# Mutations in a minibinder against a Saprospirales rhodanese domain-containing protein

The binder covered a surface made of two helical patches, a short strand and the surrounding loops on its target, a rhodanese domain-containing protein from Saprospirales. Every structure described here, and every rise, fall or lack of change in binding, was computed rather than measured.

Target sequence: MRYLFFAFAATFAIFSCQNMPESQKMTGLAGALQDSTIMRVWPKEIDSLKRLDPNIPVVDVRTELEYRTSHIFRSINCDASAPDFDRRIQQLNKQTPVIVYDMSSTVSLQAADKMKELGFVRIYELAGGIYSWARDGKTLVSGETGIDSNLILK

Starting binder, 91 residues: SEEEAFKMIMGAEVKNKKGEKYILNVLITEDGKLKYYLKKGKEIKKIENEEKALKILKEILKDDGEITVPYADESNEEIKKLMEKIEKLLE

Each design placed one binder mutation on the template, meaning the best design up to that point.

## E to M at position 4

Per the model, E to M at position 4 probably did not alter affinity. In the binder's first strand, E4 had made a backbone hydrogen bond with target S142, whereas methionine packed against target I147. The exchange may have balanced out, and the template kept E4.

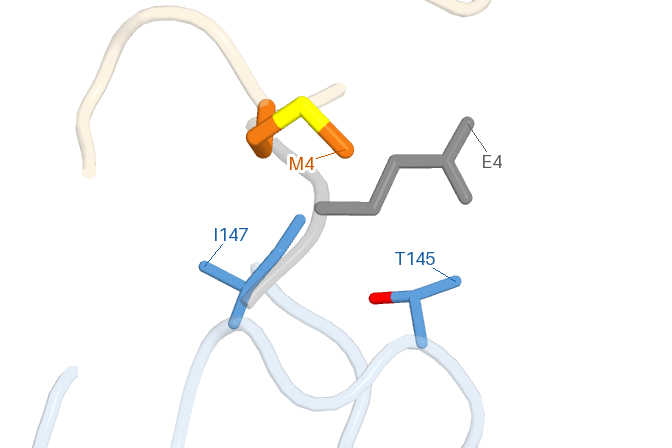
E to M at position 4 near target T145 and I147, with the old side chain gray, the new one orange and target residues blue. Only one of the repeated predictions is pictured each time, with dashes for its possible hydrogen bonds; the discussion ignores those that don't recur across predictions.

## K to S at position 7

Applied to the template, K to S at position 7 disfavored predicted binding. This first-strand lysine had rested against target G137 and hydrogen-bonded to its backbone. Serine, likely too short to do either, only grazed target K138 and T139. Although binder M8 gained contact with target L140, the mutation was dropped.

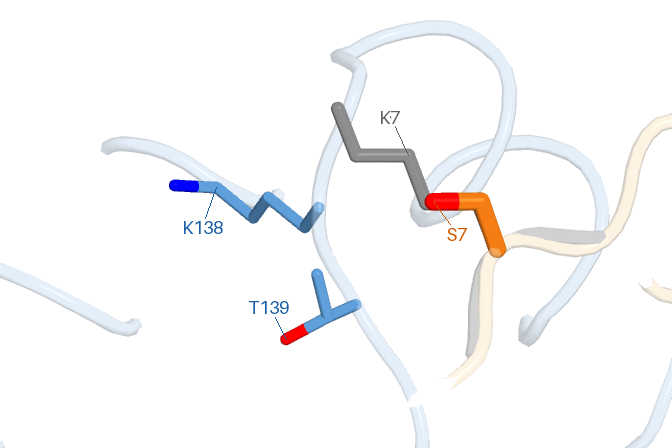
K to S at position 7 near target K138 and T139, with the old binder laid onto the new pose.

## M to R at position 8

With M to R at position 8, the binder may well have bound far less avidly, according to the model. From the first strand, methionine had nestled against target M103, I130 and Y131. The variant had no reliable placement, so its contacts were unknown, but a large charged group plausibly suited this hydrophobic patch poorly. M8 stayed.

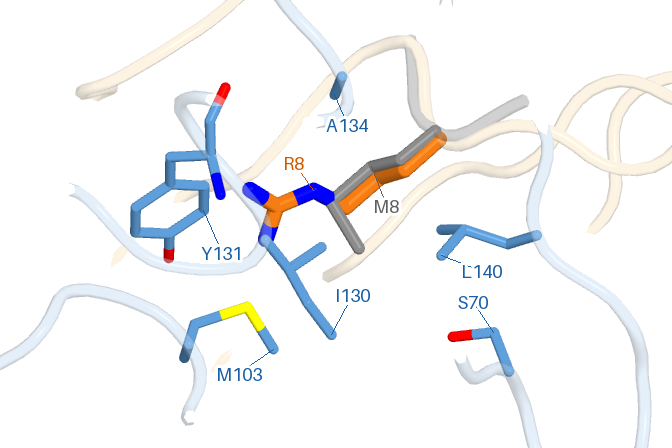
M to R at position 8, laid onto the earlier pose near target M103, I130 and Y131.

## I to K at position 44

For I to K at position 44, computed binding was lower. Isoleucine, in the fourth strand, had packed against target L65 and E66. Lysine instead formed a salt bridge with target E144, while binder Y37 and K39 lost their packing on target T69 and E66. New contacts from binder E3 and M8 apparently could not repay this loosening along the helix, and I44 was retained.

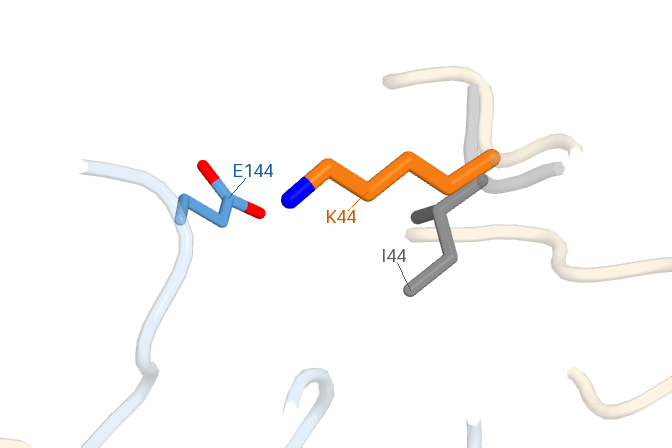
I to K at position 44 near target E144, with the old binder laid onto the new pose.

## A to V at position 5

As a result of A to V at position 5, predicted affinity was gained. Alanine had only brushed target T139, L140 and V141, whereas valine packed against T139. Valine also favors strand conformations, so it may have steadied the first strand while adding contact. This design became the template.

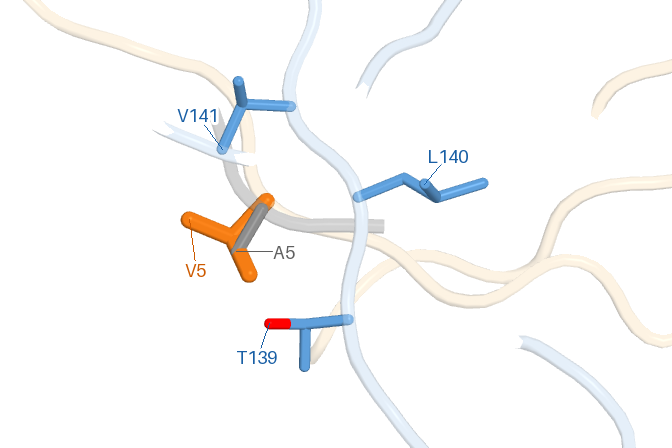
A to V at position 5 beside target T139, L140 and V141.

## E to D at position 3

Per the model, E to D at position 3 probably left affinity unchanged. The loop glutamate had lain against target F73, V141 and T145. The shorter aspartate touched V141 and I147 and brought its negative charge near target D148, with no evident net cost. E3 remained.

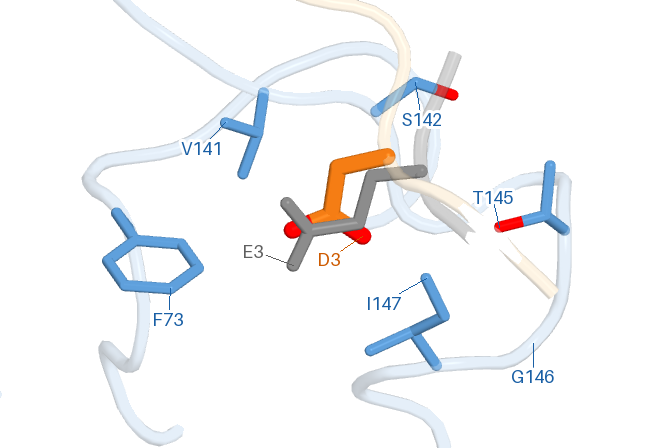
E to D at position 3 among target F73, V141, T145 and I147.

## Y to H at position 37

Applied to the template, Y to H at position 37 was predicted to be binding-neutral. Both residues packed on target T69 from the third strand, suggesting that a smaller flat ring could do the same job. The template kept tyrosine.

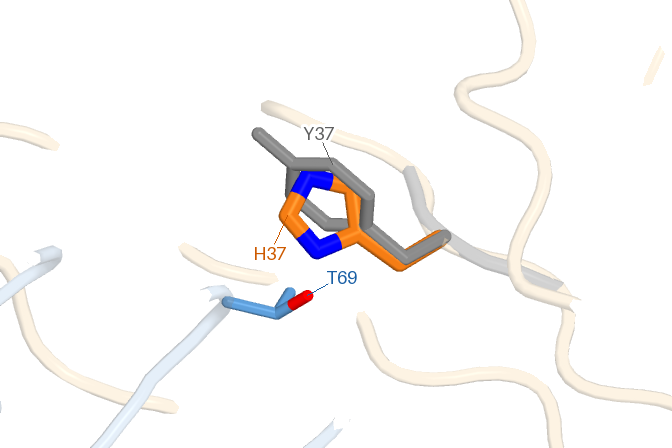
Y to H at position 37 beside target T69, with the old binder laid onto the new pose.

## M to W at position 8

With M to W at position 8, modelled binding was far weaker. In this template, methionine touched target M103, I130, Y131 and A134. The tryptophan variant could not be placed with confidence and was discarded. Its rigid double ring, though hydrophobic, was probably too bulky.

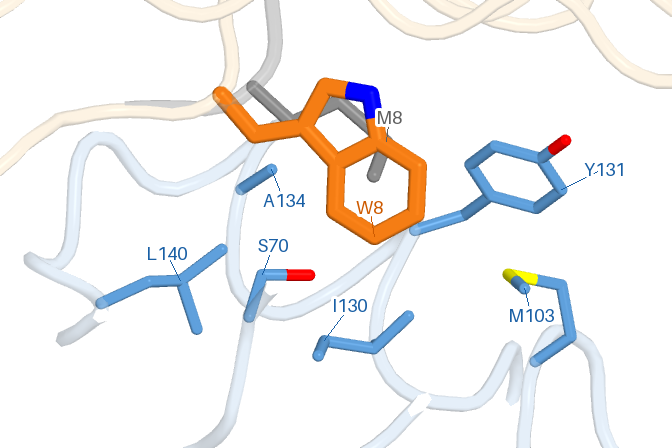
M to W at position 8 near target M103, I130, Y131 and A134.

## Y to R at position 37

For Y to R at position 37, predicted binding was lower. Arginine held no lasting target contact in place of tyrosine's packing on T69, and binder M8 lost touch with target M103. A flexible, charged chain seemed a poor substitute for a ring, so Y37 stayed.

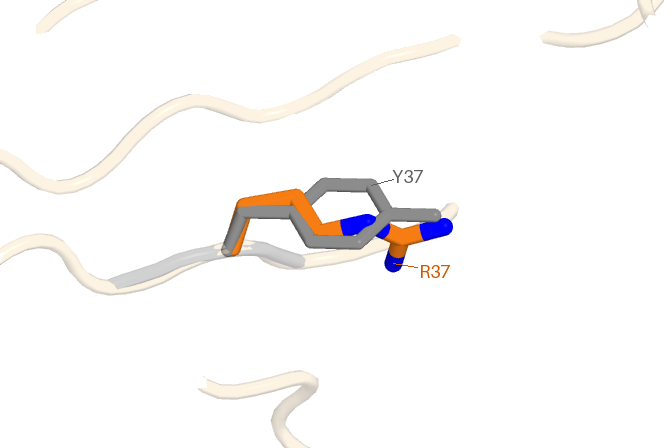
Y to R at position 37, with the old binder laid onto the new pose and no target residue close enough to draw.

## K to L at position 42

As a result of K to L at position 42, computed affinity was lost. This loop lysine had only skimmed target T63, L65, D79 and S81, and leucine skimmed all but D79. Such faint contacts explained little, though removing a positive charge near the aspartate may have mattered. K42 was kept.

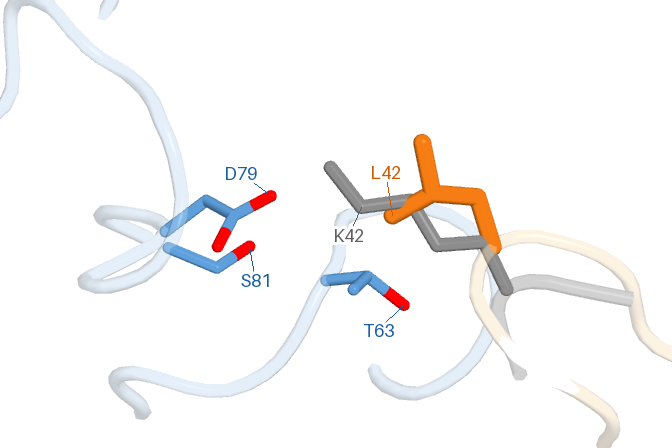
K to L at position 42 near target T63, D79 and S81.

## K to Y at position 39

Per the model, K to Y at position 39 probably lowered affinity. The third-strand lysine had both packed against target E66 and formed a salt bridge with it. Tyrosine kept only the packing, and binder M8 lost contact with target M103. The ring seemingly supplied nothing to replace the charge pair, and the mutation was dropped.

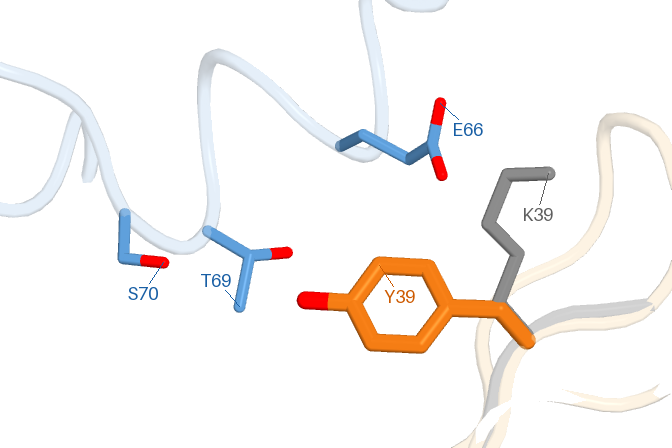
K to Y at position 39 near target E66, T69 and S70, with the old binder laid onto the new pose.

## E to H at position 2

Applied to the template, E to H at position 2 made no real difference to predicted binding. The loop glutamate had scarcely reached target T145, and histidine had no persistent partner, so there was presumably little to lose. E2 remained.

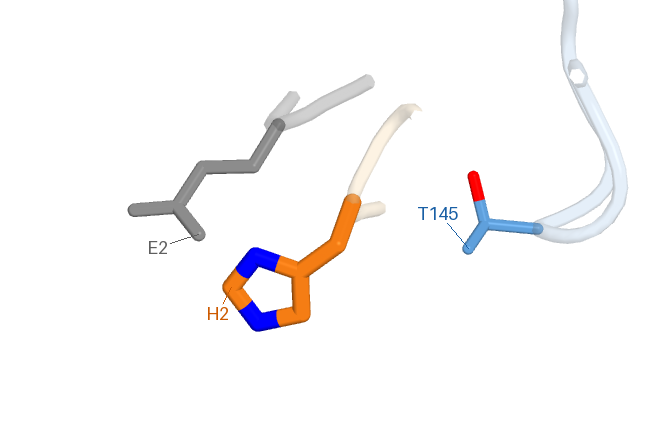
E to H at position 2 near target T145.

## M to I at position 8

With M to I at position 8, the model indicated that the binder may well have bound much less avidly. No dependable complex emerged to replace methionine's packing on target M103, I130, Y131 and A134. Isoleucine is hydrophobic and similar in size, but branched. Taken with arginine and tryptophan, it suggested a need for a slender, flexible, uncharged chain. M8 stayed.

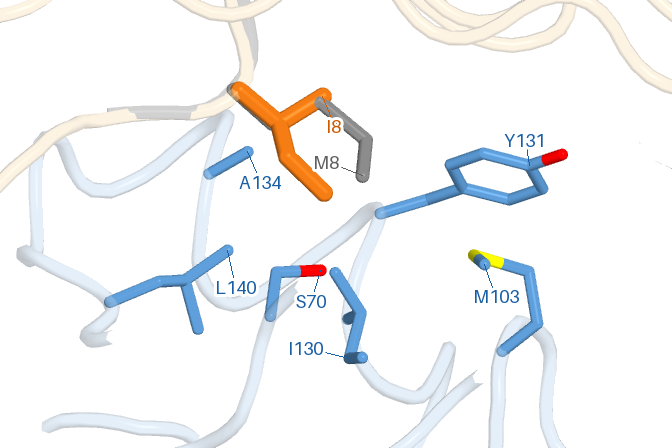
M to I at position 8, laid onto the earlier pose near target M103, I130, Y131 and A134.

## K to F at position 39

For K to F at position 39, computed binding was higher. Phenylalanine gave up the salt bridge but packed against both target E66 and T69, while binder M8 lost contact with target M103 and binder I44 with E66. Tyrosine had also shed the salt bridge and the M103 contact, so the added packing on T69, perhaps easier without a hydroxyl, was the likelier distinction. This design became the template.

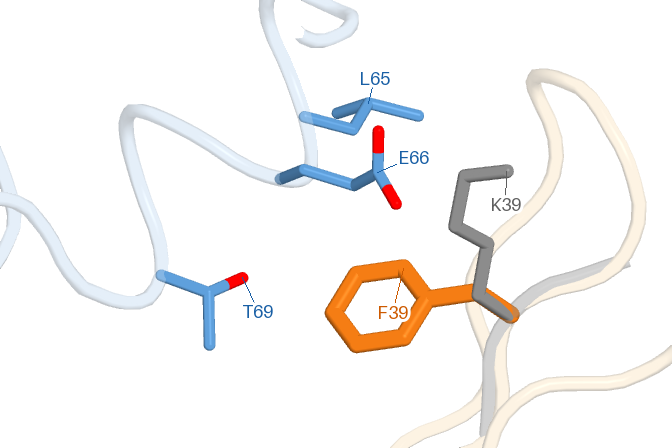
K to F at position 39 beside target L65, E66 and T69.

## F to L at position 6

As a result of F to L at position 6, predicted affinity rose. Leucine preserved the first strand's backbone hydrogen bond with target L140 and its packing on S142, but no longer touched V141. Binder Y37 gained packing and a hydrogen bond with target E144, which binder S1 ceased to touch. The smaller side chain may therefore have helped indirectly, by letting its surroundings settle. The mutation was carried forward.

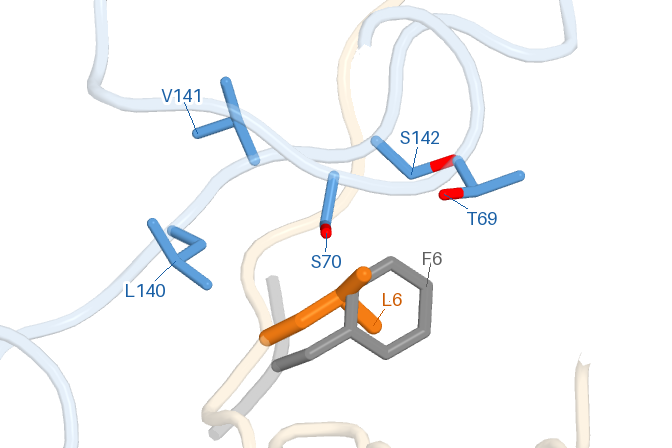
F to L at position 6 near target L140, V141 and S142.

## The resulting binder and what the target favored

The best design combined A to V at position 5, F to L at position 6 and K to F at position 39. It was predicted to bind far better than the starting binder, with a confidently modelled interface.

Final sequence: SEEEVLKMIMGAEVKNKKGEKYILNVLITEDGKLKYYLFKGKEIKKIENEEKALKILKEILKDDGEITVPYADESNEEIKKLMEKIEKLLE

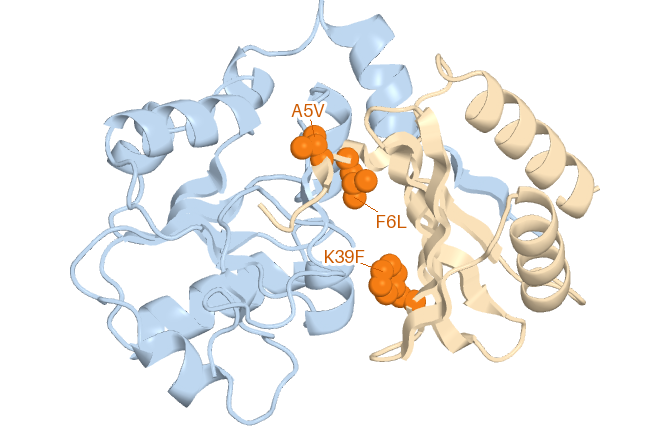
The final complex, with the target pale blue, the binder pale orange and side chains that differ from the start as orange spheres.

The predictions favored a binder strand paired with the target's, through backbone hydrogen bonds from E4 to target S142 and from L6 to target L140. Along it, they favored valine at 5 against target T139, leucine over phenylalanine at 6, and lysine at 7 reaching the backbone of target G137. Methionine at 8, against target I130 and Y131, was the most sensitive residue tested. Binder P70 and Y71 also covered target Y131, A134 and R135, but were never varied.

On the target helix bearing L65, E66 and T69, the predictions favored packing: a ring at binder position 37, phenylalanine at 39 and isoleucine at 44. Lysine was preferred at 42, which in the final model paired with target D79 and hydrogen-bonded to target S81. Positions 2, 3 and 4 tolerated the one substitution tried at each.

The changes to avoid, by these predictions, were serine at 7, arginine at 37, tyrosine at 39, leucine at 42, lysine at 44 and, above all, a charged, bulky or branched replacement for methionine at 8.